# Fitting an antibody to a bacterial DUF1653 protein

A loop lysine, with a tyrosine on one side and two glycines on the other, marked the site studied on this bacterial DUF1653 domain-containing protein. The binder was an antibody Fv. All structures and effects described here came from computational prediction, and no binding was measured.

Target sequence: MKLPEPLPGRYRHYKGGEYEVVGVARHSESDEQLVVYRCLYDNNSLWVRPLAMFLETVPVDGRELPRFERIRAELPG

Starting antibody: VH: QVQLVQSGAEVKKPGASVKVSCKGSGYTFEKYVIHWVRQAPGQRLEWIGEILALRDFIKYNQKFKGRVTLTVDISASTAYMELSSLRSEDTAVYYCARGPDDPDLDILAIWGQGTLVTVSS VL: DVVMTQSPLSLPVTPGEPASISCRSSQSLDPSIGYTKLNWYLQKPGQSPQLLIYGVSNRASGVPDRFSGSGSGTDFTLKISRVEAEDVGVYYCMQSYRGLITFGQGTKVEIK

Here is the predicted structure of the unmutated complex.
């Protein structure tokens, strides 16, 4: 099953940190899809995470929260 | 050198509360998740919850929700775990442990020395 | 909740012997592809737990190469190729699939 690719833009991790998703890369040797994102609170360092893990929900206090949730829609221009 | 140093052993009666402290040094304390884990005599390790002070995030094991409160004093680089309505089965060594800088990895490489809490009548 | 079951619970060994500890989860720890959140800890007598292996097979800093981890899905193994006296203690597996942490019962390794 093909997983949906997250749109580029600003995301909030369920533990509160904010990140800028750059896009989805494909690992040249393993073919694994990796979300590339920038850590906005730590020198804008670049991070990668498996697409499936990026898209997961996680249980917090009996509720399912998205691991990463898109915030602030990009505006034209 | 990154360290977690916990408060000393406590003896409590059933129905009381206990507050265990965990002081971090050698790093920016509020940036890392602090986990709390306990171990009753002869029993497995049991996760209590976690707190990330920088983002005001707290998560509890449902088994303890309502009896446990996690807090942090950022200026003192100290995390606290308070457990109320103590019972004899709460007798355990309580540990704090620090996660890595990736908030999704629960790799507990740094542990406090443990705090024995004894609940007896 | 994911239940972690270890076997054996007690493992007496002679120095120089290999040791193998099994850890089984009640659910698969492989959510699809990628990192499997299965770690191993050693608690030596009178000490706090210490990290040995993270992500199934990665040795933590300072851990001797006689320790190795393997497995996938629901079945995981910690191996010690030659047990030394300093290896005594209780070994725990731990999973954190979807941020929910549970530990196995522990396997007590003793030198005979």
């Amino acid at each position: 099953m093909k997983l949906p690719e997250p749109l580029p833009g600003r995301y909030r991790h369920y533990k509160g940190g904010e990140y800028e998703v750059v896009g989805v890369a494909r690992h040249s040797e393993s073919d694994e899809q990796l979300v590339v994102y920038r850590c906005l609170y730590d020198n804008n360092s670049l991070w990668v995470r498996p697409l499936a893990m990026f898209l997961e929900t996680v249980p917090v206090d009996g509720r399912e929260l998205p691991r990463f949730e898109r915030i602030r829609a990009e505006l034209p221009g | 050198q990154v360290q977690l140093v916990q408060s000393g052993a406590e003896v409590k009666k059933p129905g009381a509360s206990v507050k265990v402290s965990c002081k971090g040094s050698g790093y920016t304390f509020e940036k890392y998740v602090i986990h709390w884990v306990r171990q009753a005599p002869g029993q497995r390790l049991e996760w209590i919850g976690e707190i990330l002070a920088l983002r005001d995030f707290i998560k509890y094991n449902q088994k303890f929700k309502g009896r446990v409160t996690l807090t942090v004093d950022i200026s003192a680089s100290t995390a606290y775990m308070e457990l109320s309505s103590l019972r004899s089965e709460d007798t355990a060594v309580y540990y704090c442990a620090r996660g890595p800088d990736d908030p999704d990895l629960d790799i507990l490489a740094i542990w406090g020395q443990g705090t024995l809490v004894t609940v007896s009548s | 909740d994911v239940v972690m079951t270890q076997s054996p619970l007690s493992l007496p060994v002679t120095p120089g012997e290999p040791a193998s500890i099994s850890c089984r989860s009640s659910q698969s720890l492989d959510p699809s592809i990628g990192y499997t959140k299965l770690n191993w800890y050693l608690q030596k007598p009178g000490q706090s737990p210490q990290l040995l292996i993270y992500g199934v097979s990665n040795r933590a800093s300072g851990v001797p190469d006689r320790f190795s981890g393997s497995g996938s899905g629901t079945d995981f193994t910690l191996k010690i190729s030659r047990v030394e006296a300093e290896d005594v203690g209780v070994y725990y597996c731990m999973q954190s699939y979807r941020g929910l942490i549970t530990f196995g019962q522990g396997t007590k390794v003793e030198i005979k």

The prefixes H: and L: mark the antibody's heavy and light chains, each numbered sequentially, while target residues carry no prefix. Each candidate was compared with the parent, meaning the best design up to that point.

## The acidic tip of CDR-H3

The first candidate carried tyrosine in place of H:Asp102, which had rested against Trp47 and formed a salt bridge with Arg49. Compared with the parent, it was predicted to bind about equally well. The tyrosine lay against Tyr19, Tyr37 and Trp47 and hydrogen-bonded to Tyr37 and Arg49, while H:Asp106 gained a salt bridge to Lys15. These contacts may only have made up for the lost charge pair, and the change was not kept.

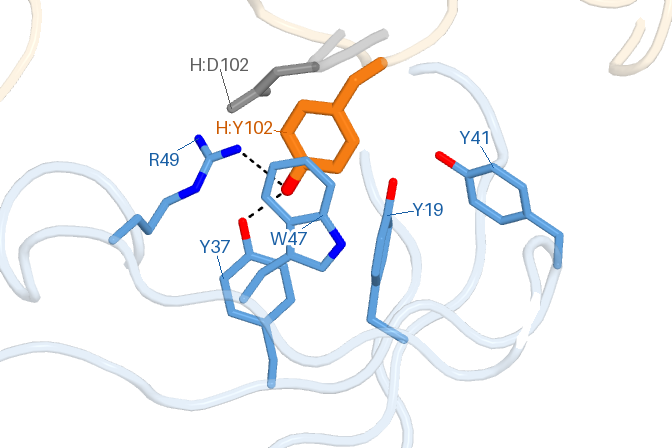
Tyrosine (orange) in place of H:Asp102 (gray), with target residues Tyr19, Tyr37, Trp47 and Arg49 in blue. Dashes in these pictures mark polar contacts in a single prediction; only those that persist from model to model count as bonds in the text.

Next came glutamate in place of H:Asp104. The aspartate had nestled among His13, Arg49, Met53 and Arg67, hydrogen-bonding to the histidine and pairing with both arginines. The modelled effect on binding was unfavorable. The antibody could not be placed reliably on the target, so no new contacts could be read. Since glutamate preserved the charge, its extra length was the likely problem.

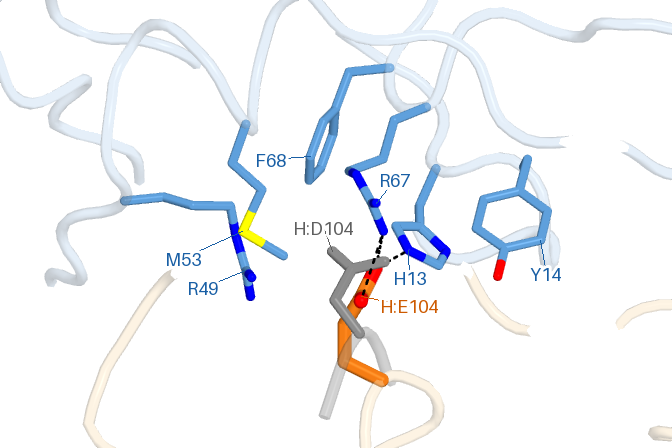
Glutamate in place of H:Asp104, shown with His13, Arg49, Met53 and Arg67.

Tyrosine in place of H:Asp104 exchanged the same arginine-bound carboxylate for an aromatic ring. The predicted binding outlook was strongly negative. Again, no dependable arrangement of the complex emerged. A bulky, neutral side chain probably suited neither the space nor the charge between the arginines.

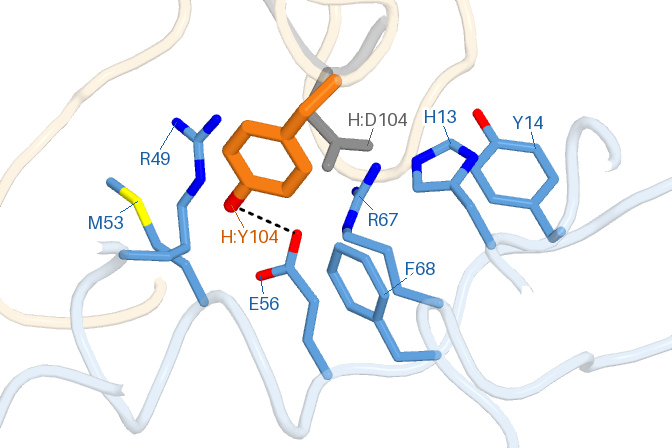
Tyrosine in place of H:Asp104, shown with His13, Arg49, Glu56 and Arg67.

Glycine in place of H:Asp104 removed the side chain that had reached His13 and the arginines. This produced far looser predicted binding than the parent's. The binding geometry was uncertain, but crowding could hardly explain the result, which pointed to the missing carboxylate and perhaps a floppier loop. The aspartate stayed.

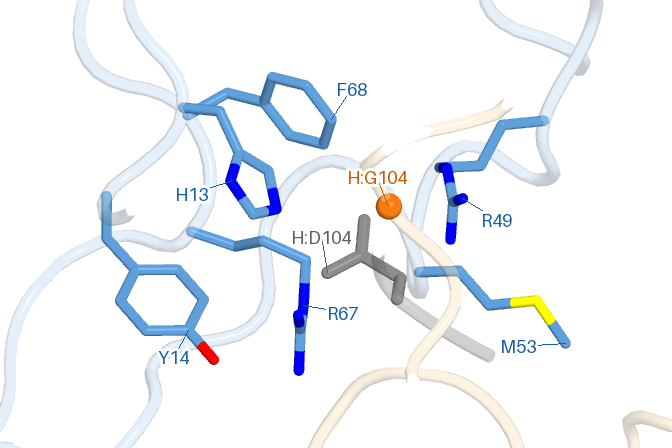
Glycine in place of H:Asp104, shown with His13, Arg49, Met53 and Arg67.

## The light-chain loops

Threonine in place of L:Arg98 shortened a CDR-L3 residue that had hydrogen-bonded to the backbone and side chain of Thr57, leaned on Pro59 and paired with Glu64. The change was computed to be unfavorable and was set aside. With no trustworthy model of the complex, the cause remained open, though threonine may have been too small and polar to cover Pro59.

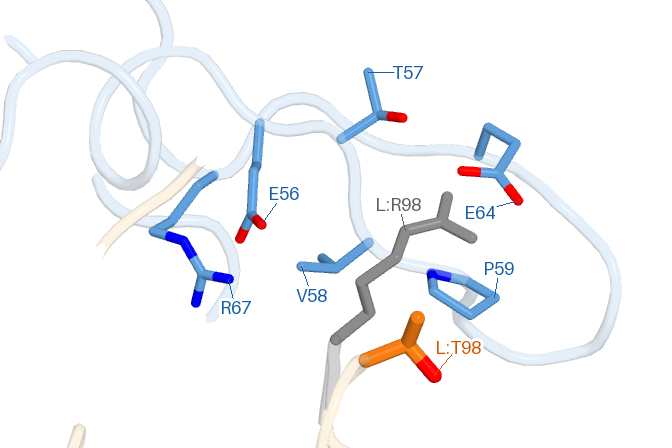
Threonine in place of L:Arg98, overlaid on the parent's pose, with Thr57, Pro59 and Glu64.

In CDR-L1, tyrosine went in place of L:Pro31, which had made no consistent contact with the target. The predicted outlook for binding was positive. The tyrosine settled against Met53 and Glu56 and hydrogen-bonded to the glutamate, and H:Asp106 gained a salt bridge to Lys15. A long ring tipped with a hydroxyl plausibly suited this patch, where a nonpolar side chain lay beside an acid. This candidate became the parent.

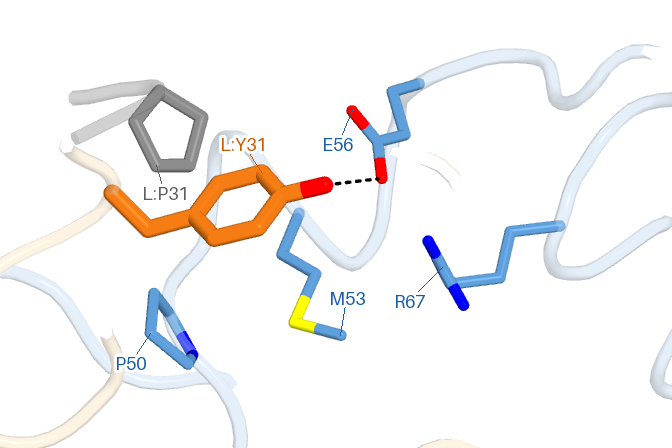
Tyrosine in place of L:Pro31, with the earlier antibody overlaid on the new pose, near Pro50, Met53, Glu56 and Arg67.

Asparagine in place of L:Tyr31 then put a small amide where the ring had met Met53 and Glu56. Set against the new parent, it gave looser predicted binding. Asparagine found no lasting partner on the target, suggesting that a hydrogen-bonding group was of little use without enough reach. The tyrosine was retained.

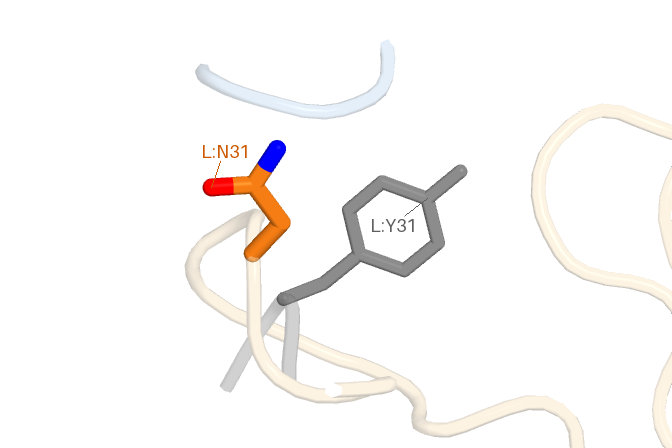
Asparagine in place of L:Tyr31, with the parent overlaid on the new pose and no target residue near enough to draw.

## The heavy chain around Lys15

Phenylalanine in place of H:Arg55 altered a CDR-H2 residue that, in the parent, lay along Lys15, Gly16 and Gly17. The computed effect on binding was favorable. The ring covered Gly16 and Gly17 and touched Tyr41. Glycines leave the backbone exposed, and a flat ring probably fitted that surface better than a flexible, charged chain. Elsewhere, H:Lys31 paired with Asp42 and L:Ser32 hydrogen-bonded to Glu32, while the bridge from H:Asp106 to Lys15 was lost. The change joined L:Tyr31 in the parent.

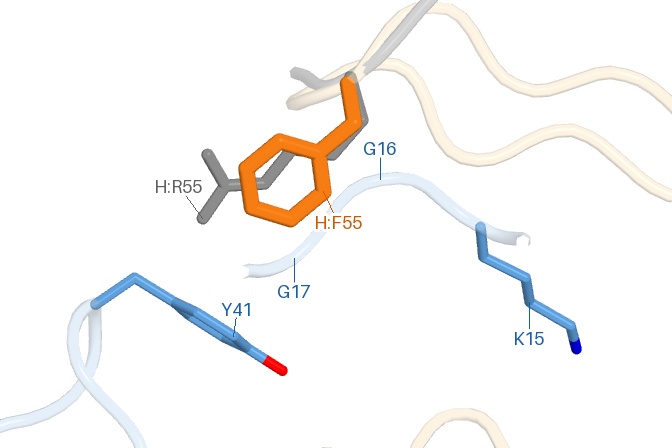
Phenylalanine in place of H:Arg55, shown with Lys15, Gly16, Gly17 and Tyr41.

Another candidate had leucine in place of H:Pro103, which had touched His13 and Trp47 and used its backbone to hydrogen-bond to Lys15. Its modelled binding outlook was roughly neutral. Leucine contacted His13 and Lys15 and preserved the backbone bond, which may explain why the side chain mattered little. Proline remained.

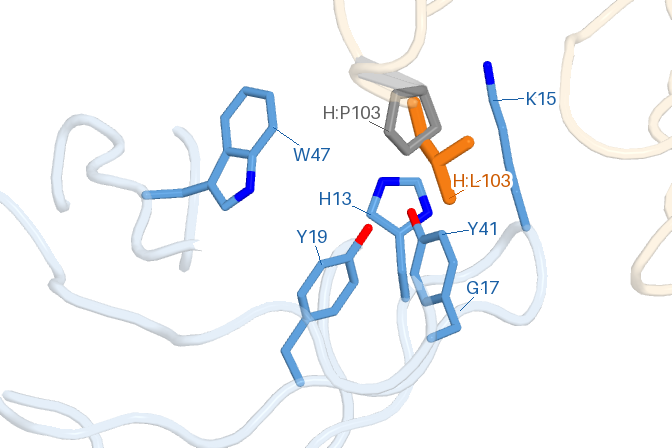
Leucine in place of H:Pro103, shown with His13, Lys15 and Trp47.

## CDR-L3 and the Pro59 strand

Isoleucine in place of L:Arg98 put a hydrocarbon where arginine had engaged Thr57, Pro59 and Glu64. Predicted binding was about equivalent to the parent's. Isoleucine gave up the polar contacts but stayed against Pro59, and H:Lys59 gained a hydrogen bond to that proline's backbone. Together with the threonine result, this suggested that covering Pro59 mattered more than charge, although the two candidates had different parents. Arginine was kept.

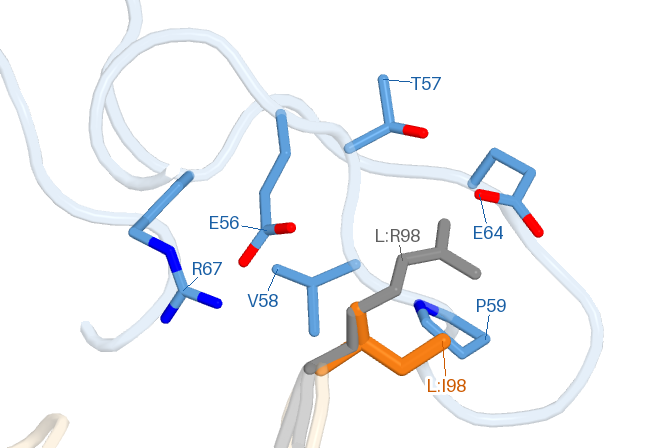
Isoleucine in place of L:Arg98, shown with Thr57, Pro59 and Glu64.

Nearby, tyrosine in place of L:Leu100 enlarged another residue resting on Pro59. The change had no clear effect on predicted binding and was not adopted. The ring only grazed Pro59, while H:Lys59 hydrogen-bonded to Tyr14 and L:Arg98 paired with Glu56. Those gains may have offset the poorer local fit.

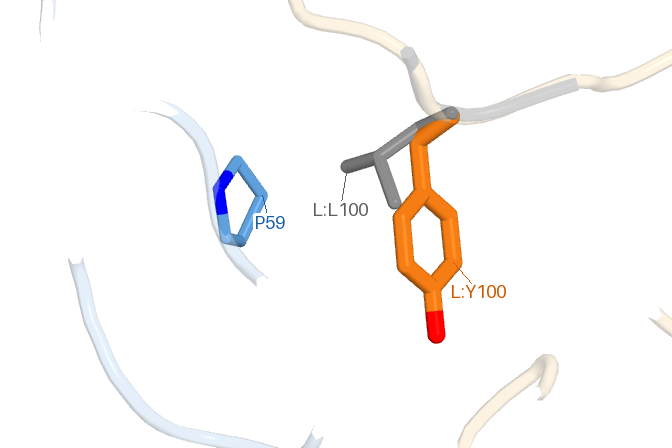
Tyrosine in place of L:Leu100, shown with Pro59.

## Across CDR-H2 and CDR-H3

Tryptophan in place of H:Leu52 added bulk where leucine had only brushed Lys15. The computed outlook for binding was about neutral. The indole lay against both Lys15 and Tyr41, so the contacts alone did not explain the lack of benefit. The parent kept its leucine.

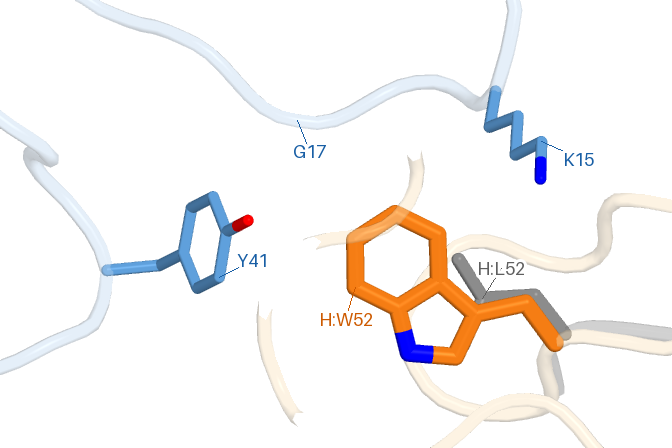
Tryptophan in place of H:Leu52, shown with Lys15, Gly17 and Tyr41.

Isoleucine in place of H:Asp104 brought a branched, nonpolar side chain to the position held among His13, Arg49, Met53 and Arg67. Relative to the parent, it produced far looser predicted binding. Isoleucine touched His13, Tyr19 and Tyr37 but neither arginine, and H:Pro103 lost contact with His13. New contacts from H:Lys59 to the Pro59 backbone, L:Ser32 to Pro50 and L:Tyr35 to Leu34 did not compensate. Like the other replacements here, it implied a need for a short, negatively charged side chain, and it was dropped.

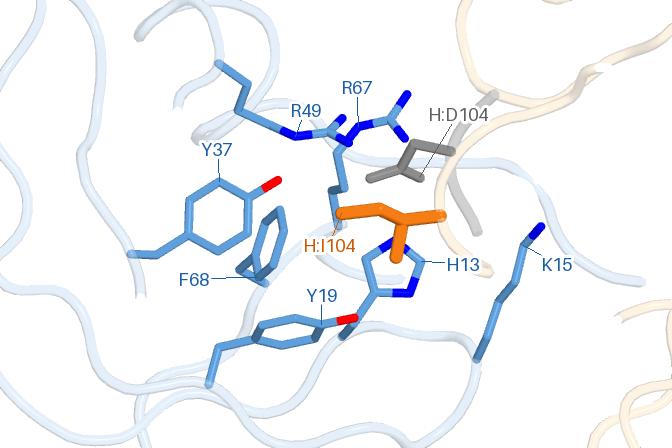
Isoleucine in place of H:Asp104, shown with His13, Tyr19, Tyr37, Arg49 and Arg67.

At the base of CDR-H3, proline went in place of H:Ala109, which had no persistent contact with the target. The predicted effect on binding was favorable. Proline made no such contact either, but H:Asp106 regained its bridge to Lys15, and H:Asp101 no longer sat close to the similarly charged Asp42. L:Lys37 traded one positive neighbor, Arg67, for another, Arg49. Because proline restricts the backbone, it may have acted indirectly by shaping the loop. This candidate became the parent.

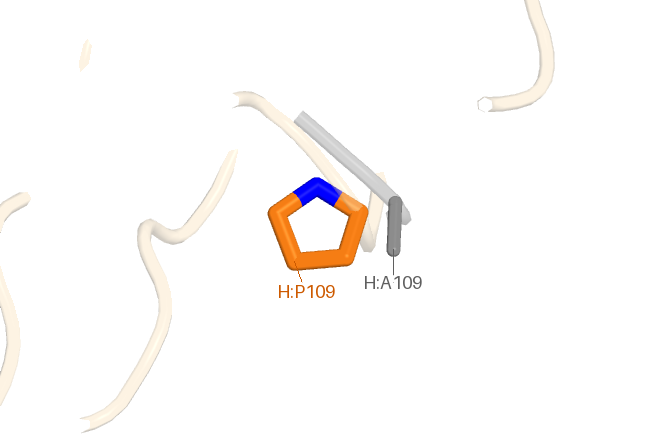
Proline in place of H:Ala109, with no target residue near enough to draw.

Arginine in place of H:Asp102 reversed the charge of the residue that lay on Trp47 and paired with Arg49. The predicted binding outlook was close to neutral. Arginine still touched Trp47 but lost the salt bridge. H:Phe55 gained contact with Lys15, while H:Pro103 eased away from His13 and H:Asp104 sat less snugly against Arg67. Aspartate, tyrosine and arginine all reached Trp47 and fared alike, so charge seemed unimportant here. The parent was unchanged.

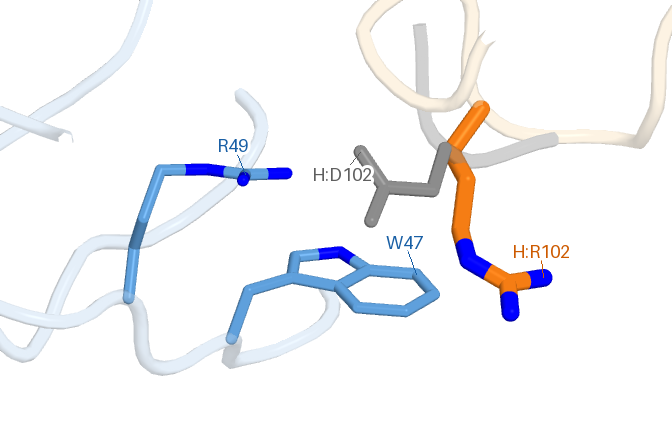
Arginine in place of H:Asp102, shown with Trp47 and Arg49.

## The whole interface

The best design combined L:Tyr31, H:Phe55 and H:Pro109, and its predicted binding was far better than that of the starting antibody.

Final antibody: VH: QVQLVQSGAEVKKPGASVKVSCKGSGYTFEKYVIHWVRQAPGQRLEWIGEILALFDFIKYNQKFKGRVTLTVDISASTAYMELSSLRSEDTAVYYCARGPDDPDLDILPIWGQGTLVTVSS VL: DVVMTQSPLSLPVTPGEPASISCRSSQSLDYSIGYTKLNWYLQKPGQSPQLLIYGVSNRASGVPDRFSGSGSGTDFTLKISRVEAEDVGVYYCMQSYRGLITFGQGTKVEIK

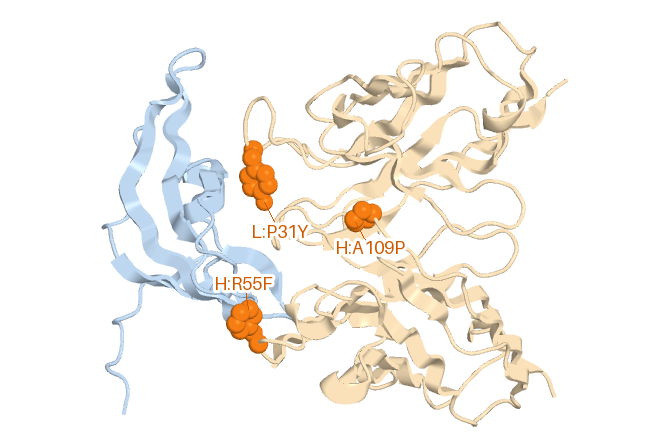
The final complex, with the target in pale blue, the antibody in pale orange and side chains that differ from the start as orange spheres.

Above all, the predictions favored aspartate at H:104, where a short acid met His13, Arg49 and Arg67. They also favored a tyrosine at L:31 to reach Met53 and Glu56, a flat nonpolar ring at H:55 over Gly16 and Gly17, and proline at H:109, probably for loop shape. At L:98, arginine and isoleucine both covered Pro59 and served about equally. In the final model, H:Glu50 and H:Asp106 paired with Lys15, and H:Phe57 lay against Tyr14, Lys15 and Val60, though these antibody positions were never varied.

The changes tried at H:52, H:102, H:103 and L:100 were tolerated without predicted gain, even when they added contacts. The ones to avoid, by these predictions, were replacing H:Asp104, even with glutamate, and putting short polar side chains at L:31 or L:98.